Substitutions in a minibinder directed at a PIN domain-containing protein

The site on this PIN domain-containing protein from Nostocales posed a mixed chemical problem. Nonpolar side chains lay among glutamines, asparagines and exposed backbone, so a binder had to cover hydrophobic surface while still offering hydrogen bonds to the polar groups it shielded from water. Whether a substitution strengthened, weakened or maintained binding was decided by computation, and the structures were likewise modelled rather than measured.

Target sequence: MRAVIADTGPLYAAVDVDDQYHERSQAELQRINTENLIILVPFPIYLETYNLLLYRLGTEQAISFARQCIGAVHFVNPSQERYIAAVEKAARFPDQRITLCDAVTAILSEEMKLPVWTYDYHFDLMLVQVWR

Starting 80-residue minibinder: SYEEFEKVFNKVFKKTVSPLGRQLILQYLRKRIFEDPDGELDFDNPFLKQFKLTDEQKEVIKKMYDYMKKEYKKEEKEKQ

Predicted complex (target, then binder):
Amino acid sequence: MRAVIADTGPLYAAVDVDDQYHERSQAELQRINTENLIILVPFPIYLETYNLLLYRLGTEQAISFARQCIGAVHFVNPSQERYIAAVEKAARFPDQRITLCDAVTAILSEEMKLPVWTYDYHFDLMLVQVWR
Amino acid sequence: SYEEFEKVFNKVFKKTVSPLGRQLILQYLRKRIFEDPDGELDFDNPFLKQFKLTDEQKEVIKKMYDYMKKEYKKEEKEKQ
Repeated sequence: MRAVIADTGPLYAAVDVDDQYHERSQAELQRINTENLIILVPFPIYLETYNLLLYRLGTEQAISFARQCIGAVHFVNPSQERYIAAVEKAARFPDQRITLCDAVTAILSEEMKLPVWTYDYHFDLMLVQVWR
Repeated sequence: SYEEFEKVFNKVFKKTVSPLGRQLILQYLRKRIFEDPDGELDFDNPFLKQFKLTDEQKEVIKKMYDYMKKEYKKEEKEKQ
């Protein structure tokens, strides 16, 4: 296993010092590096994280995050077919409010056989391997 | 050891590079090694340039990079 697929939760927490998971996300980033893992970021997760940082912390923090990711992480741009499949995956859990960002991330995890770095229990419900 | 380099790395960068930035620099180094294991670092690369690194910081990054390359090559041999 050479990579983890990042979700919004840990990425956001790594920037926002006031997030309840800030210290955990920092320790996990350090562990990712120690374990010689790369960070794979789906573009929908990149956009979601940027937008959340923009609206909660402002332009400077959001742009800084975006620039730092470009050189450091590997991006994956899901195909249209993966987004279509994501709608069907989310539909399997109508009571759970699964976002399409989470659903397409779960599909990528299944296809690439890589664990997801997340704090959201929905990935466990979708029977996706969570990096722990 | 990696722990010794990490300790020096964190001390040298503490005031000018956030904890997130420090970890993303390490990710950048791993990405460079994976993509081009025989290549040299380019401190004019826009990613590294954004941190406005001092000469001391560049020296620490280069030492860490060389260490990580050695560990990468050991791990590749162990897979054979």

The starting binder engaged the target mainly through helix 2. Its L20 and L24 made nonpolar contacts, while its Q23, Q27 and R30 formed hydrogen bonds along the target segment from N33 to I39. Binder F47, Q50 and F51, in helix 3, gathered around target Q68. This design was the first lead, and each candidate was built from and compared with the current lead.

(1) R30H+F47D+F51N ranked far worse and was discarded. Binder R30 had hydrogen-bonded to target N36 and the N33 backbone, while the rings of binder F47 and F51 had rested against target Q68. The candidate could not be placed reliably on the target. Shortening the arginine and making two aromatic positions polar may each have contributed.

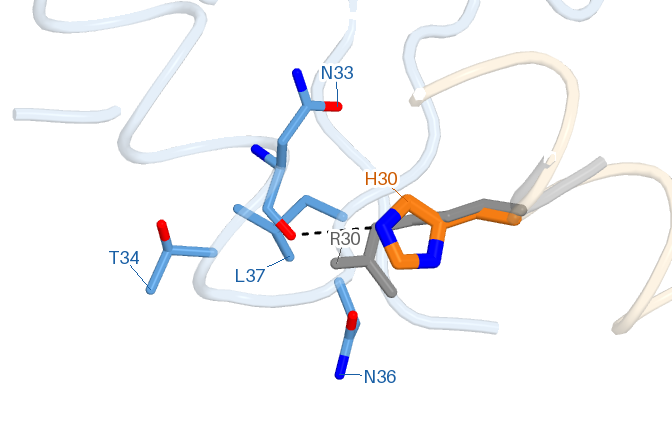
Binder substitution R30H with target N33, T34, N36 and L37; in the close-ups, the old side chain is gray, the new one orange and target residues blue. Only one of the repeated predictions is pictured each time, with dashes for its possible hydrogen bonds; the text follows the consensus of the predictions, so the two can differ.

(2) Y2Q left the ranking essentially unchanged and was not adopted. The helix 1 tyrosine had leaned on target T34, whereas glutamine only grazed target N33 and T34. Contacts from binder E6 to target Q30 and from binder E75 to target N36 also disappeared, suggesting that these peripheral interactions mattered little.

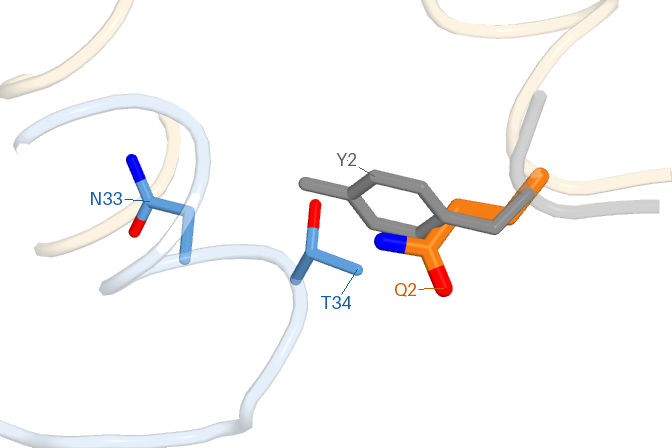
Binder substitution Y2Q beside target N33 and T34.

(3) L20F produced a large increase in predicted affinity and became the current lead. Leucine had made steady contact only with target A14, but phenylalanine also reached target V15, L29, F65 and Q68. The broad ring probably filled a mostly hydrophobic pocket that leucine had left partly empty. Elsewhere, binder Y28 met target A72, and binder Q50 gained a hydrogen bond to the backbone of target R67.

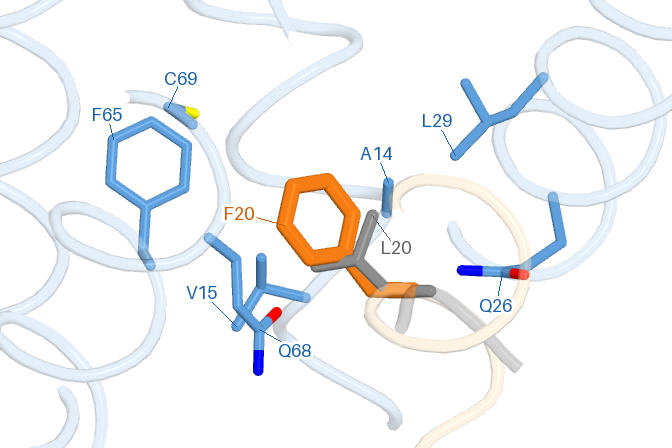
Binder substitution L20F among target A14, V15, L29, F65 and Q68.

(4) L24M ranked higher and was carried forward. In helix 2, methionine touched target L29, Q68 and A72, just as leucine had, so the contacts alone did not explain the gain. Its unbranched, flexible side chain may have fitted the same surface more closely.

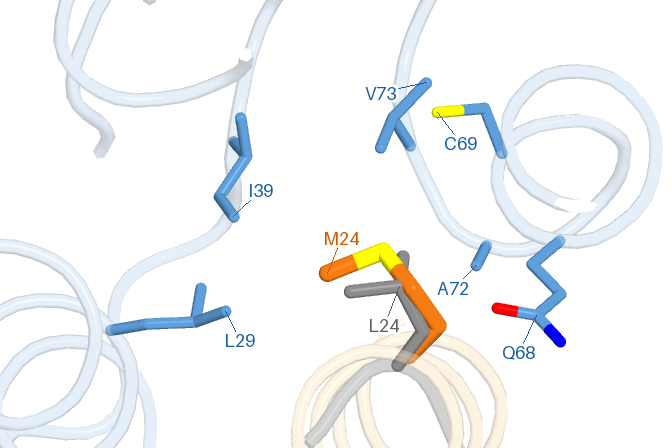
Binder substitution L24M with target L29, I39, Q68 and A72.

(5) Q23L+L26S+F51N was computed to be strongly unfavorable and was dropped. Binder L23 kept its backbone hydrogen bond to target N33 but lacked the one made by the glutamine side chain, and binder S26 scarcely reached that asparagine, which leucine had covered. Binder N51 replaced aromatic packing against target Q68 with a hydrogen bond. A looser hold on target N33 was a plausible cause, although the three effects were not separated.

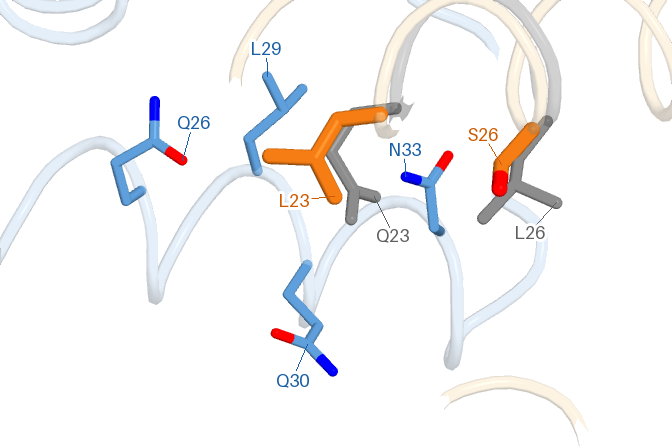
Binder substitutions Q23L+L26S with target Q26, L29, Q30 and N33.

(6) Y2F+Y28F+K31L ranked better, and all three substitutions entered the current lead. The new phenylalanines preserved the tyrosines' contacts, binder F2 with target N33 and T34 and binder F28 with target A72. Binder L31 traded the lysine's hydrogen bond to the target V73 backbone for packing against target I38. Binder F34 also reached that isoleucine as binder Q27 left it, and binder R32 bonded to the target G71 backbone. More hydrophobic cover for target I38 may have helped, but no single substitution could be credited.

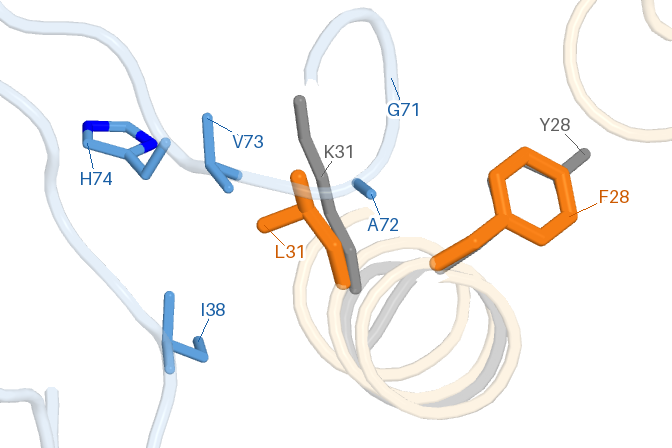
Binder substitutions Y28F+K31L with target I38, G71, A72, V73 and H74.

(7) With L26I, the ranking held about level, and the current lead stayed in place. Either isomer lay against target N33 from helix 2, so the position of the branch appeared unimportant. An added contact between binder L31 and target V73 brought no evident benefit.

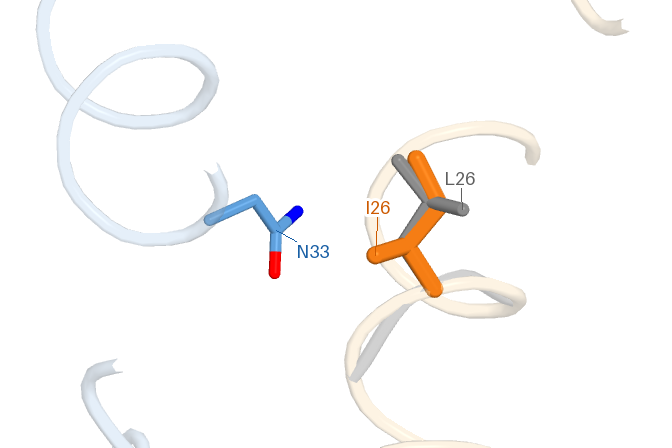
Binder substitution L26I beside target N33.

(8) K63E was computed to be neutral and was not kept. Neither lysine nor glutamate at this helix 4 position made persistent contact with the target, which probably explained why reversing the charge had so little effect.

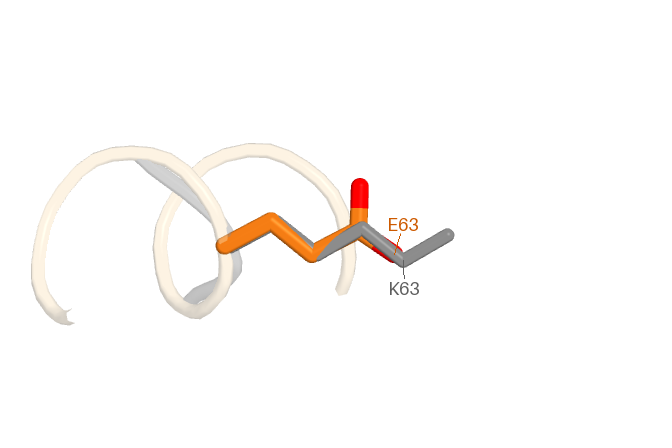
Binder substitution K63E, with no target residue near enough to be drawn.

(9) Q23F decreased predicted affinity, so glutamine was retained. The ring still lay against target L29 and Q30, but both the side-chain and backbone hydrogen bonds to target N33 were gone. Binder F20 and M24 also lost contact with target L29. The bulkier residue apparently removed a polar attachment and disturbed its neighbors in helix 2.

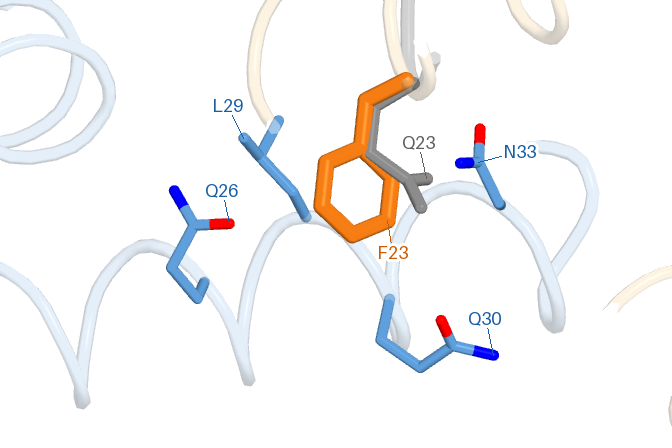
Binder substitution Q23F with target Q26, L29, Q30 and N33.

(10) The F20G candidate ranked far lower and was set aside. Without a side chain, binder position 20 gave up its contacts with target A14, V15, L29, F65 and Q68, making only a backbone hydrogen bond to target Q26. Binder M24 also parted from target A72. The emptied pocket was the likeliest cause, and glycine may additionally have loosened helix 2.

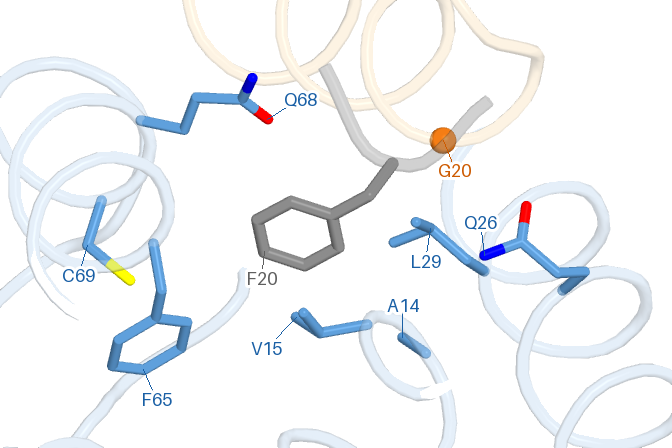
Binder substitution F20G among target A14, V15, Q26, L29, F65 and Q68.

(11) P19Y+Q27L+F47E sharply decreased predicted affinity and was not pursued. Binder L27 still touched target N33, I39 and A72, but could not reproduce the glutamine's hydrogen bonds to target N33 and the backbone of L37 and I39. Binder E47 met target I70 instead of Q68 and A72. New hydrogen bonds from binder Y19 to target Q30 and the Q26 backbone did not compensate. Covering backbone polar groups without a partner was probably costly, although loss of the helix 3 ring may also have mattered.

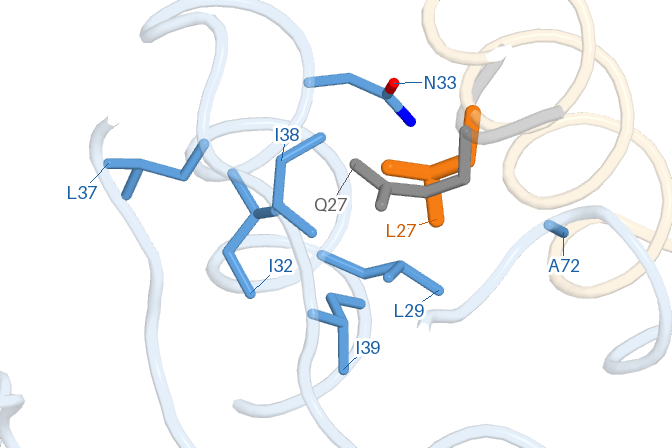
Binder substitution Q27L with target N33, L37, I38, I39 and A72.

(12) Q27E+R30T+E75D ranked far below the current lead and was rejected. Binder Q27 and R30 had supplied hydrogen bonds along target N33 to I39, and binder E75 had bonded to target N36. No dependable binding geometry emerged, so the new contacts were unknown. Glutamate lacks the glutamine amide's hydrogen-bond donor, and threonine and aspartate are shorter than the residues they replaced, so the polar network may have been broken in several places.

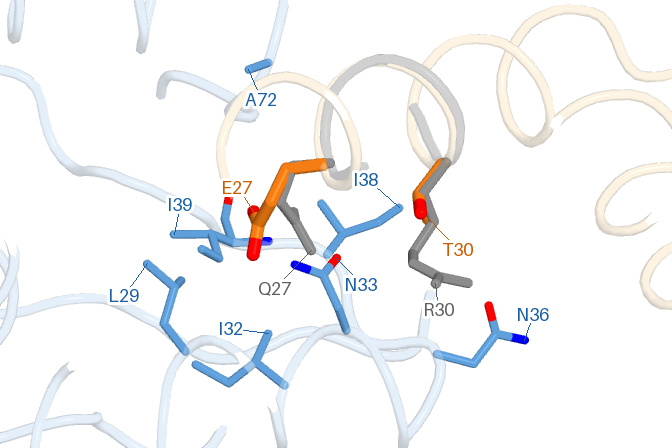
Binder substitutions Q27E+R30T, overlaid on the earlier design's pose, with target N33, N36, I38, I39 and A72.

(13) E59K made no appreciable difference to the ranking and was left out. This helix 4 position had no lasting target contact with either charge. As in candidate 8, charge away from the interface seemed to have little influence.

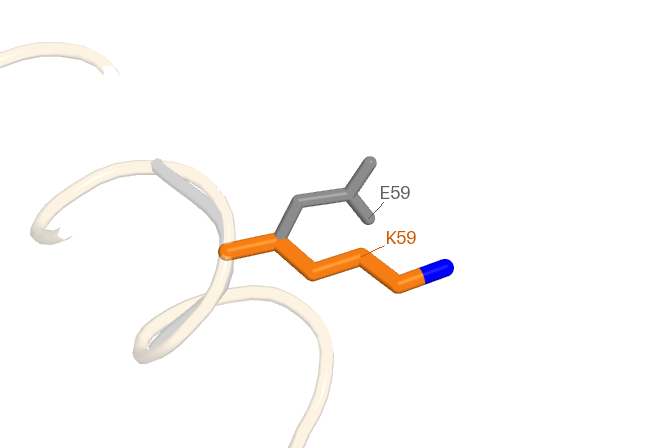
Binder substitution E59K, with no target residue close enough to appear.

(14) M24R was computed to be highly unfavorable, and methionine stayed. Binder M24 had sat among target L29, Q68 and A72, whereas the arginine candidate yielded no trustworthy model of the complex. Since both leucine and methionine had been accommodated, the likely difficulty was placing a long, charged group in a largely nonpolar space.

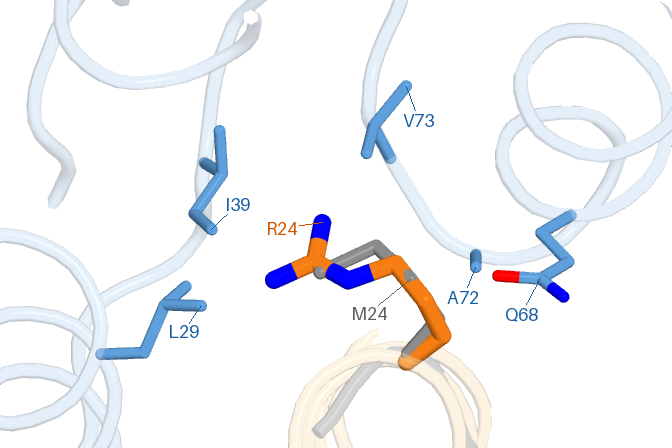
Binder substitution M24R with target L29, I39, Q68, A72 and V73.

(15) F20Y ranked lower and was not taken forward. Tyrosine reached the same target residues as phenylalanine, namely A14, V15, L29, F65 and Q68, although binder M24 lost contact with target L29. The added hydroxyl may have crowded the pocket or been withdrawn from water without gaining a hydrogen bond.

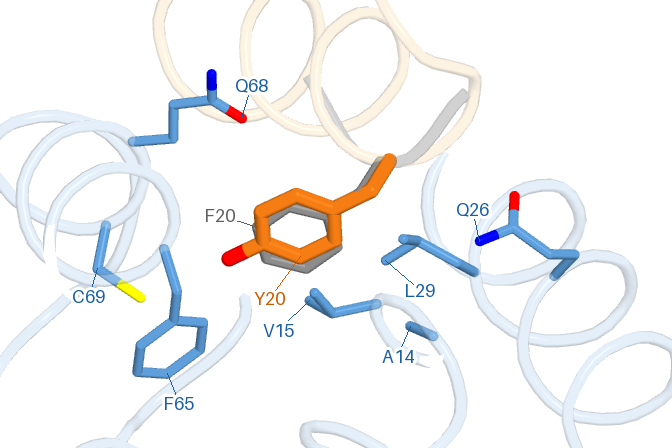
Binder substitution F20Y among target A14, V15, L29, F65 and Q68.

(16) F13L+L26I+F34I increased predicted affinity and became the current lead. Binder position 13, in helix 1, had no steady target contact before or after, and binder I26 stayed against target N33. Binder I34 kept the phenylalanine's contact with target I38 but not with M1. Nearby, binder R30 added a hydrogen bond to target N33, and binder L31 reached target A72. Because L26I alone had been neutral, the gain probably involved F13L, F34I or the combination, perhaps through a small repacking of the binder.

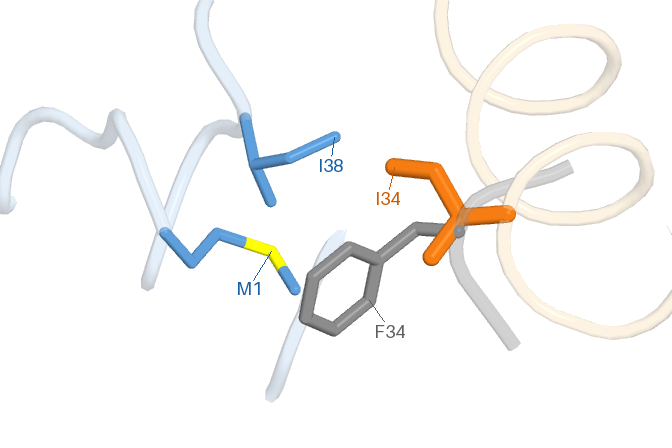
Binder substitution F34I with target M1 and I38.

(17) The reversion F2Y ranked on a par with the current lead, which kept phenylalanine. Tyrosine touched target T34 but no longer N33, and binder E6 gained a hydrogen bond to target Q30. This indifference suggested that the gain in candidate 6 had owed more to Y28F or K31L than to Y2F.

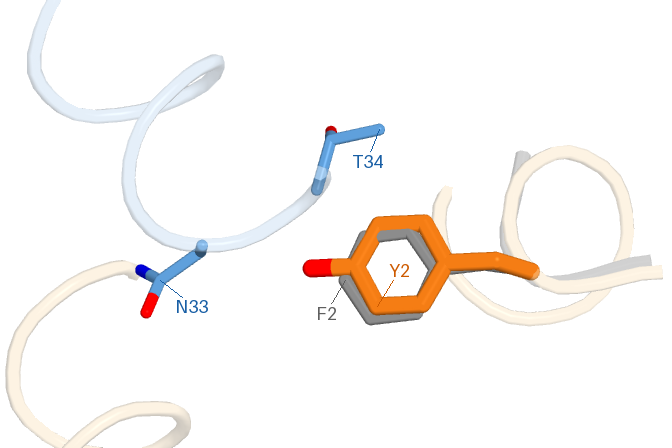
Binder substitution F2Y beside target N33 and T34.

(18) F20L+L31R+E75N ranked worse and was not retained. Binder L20 only brushed the pocket that phenylalanine had occupied. Binder R31 bonded to the target V73 backbone and touched H74, but gave up target I38 and A72, while binder N75 lost an already marginal contact with target N36. The smaller residue at position 20 probably contributed, in line with candidate 3, although its share was not isolated here.

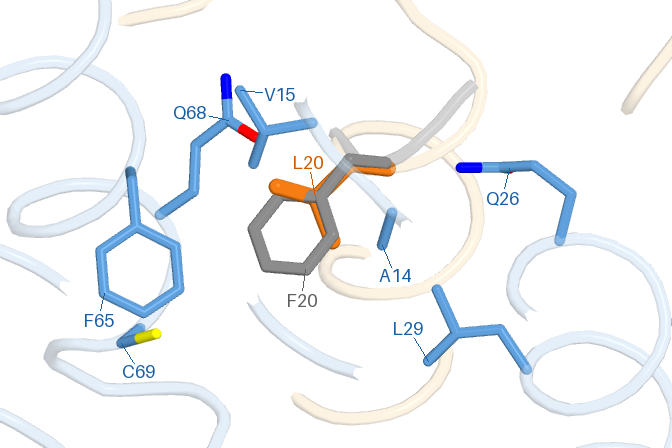
Binder substitution F20L among target A14, V15, L29, F65 and Q68.

(19) After P19S, predicted affinity was about the same, and proline was kept. Near the start of helix 2, proline had only skimmed target Q26, whereas serine hydrogen-bonded to it. A bond at the rim of the site may have offered little over the bonds both groups could make with water.

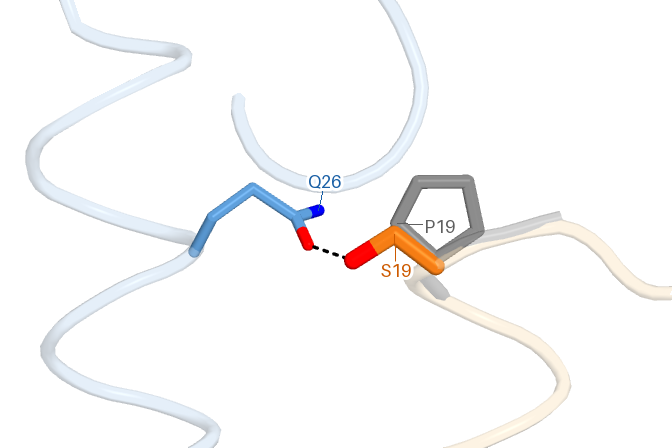
Binder substitution P19S beside target Q26.

The best design overall was candidate 16, which carried Y2F+F13L+L20F+L24M+L26I+Y28F+K31L+F34I. It ranked far better than the starting binder, and its interface was predicted with confidence.

Final sequence: SFEEFEKVFNKVLKKTVSPFGRQMIIQFLRLRIIEDPDGELDFDNPFLKQFKLTDEQKEVIKKMYDYMKKEYKKEEKEKQ

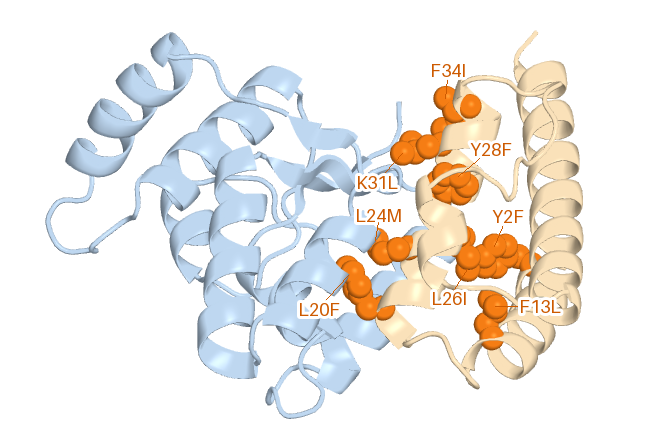
The whole final complex, with the target pale blue, the binder pale orange and side chains that differ from the start as orange spheres.

The predictions favored an interface carried by binder helix 2, with hydrophobic anchors beside a set of hydrogen bonds. The clearest preference was for phenylalanine at binder position 20, in the pocket formed by target A14, V15, L29, F65 and Q68, where leucine, glycine and tyrosine all ranked lower. Binder position 24 favored a flexible nonpolar chain, with methionine ahead of leucine and arginine far behind. The polar part favored glutamine at binder position 23, bonded to target N33. Binder Q27 and R30, which bonded along target N33 to I39, also appeared worth preserving, as did the helix 3 rings F47 and F51 against target Q68, although these four were changed only in combinations.

Also on evidence from combinations, the predictions favored nonpolar residues at binder positions 28, 31 and 34, over target I38 and G71 to V73. Binder positions 2, 19, 59 and 63 tolerated the single substitutions tried, and position 26 accepted leucine or isoleucine. The changes to avoid, by these predictions, were shrinking the ring at position 20 or adding a hydroxyl to it, placing a charge at position 24, and exchanging the hydrogen-bonding glutamines of helix 2 for hydrophobic residues.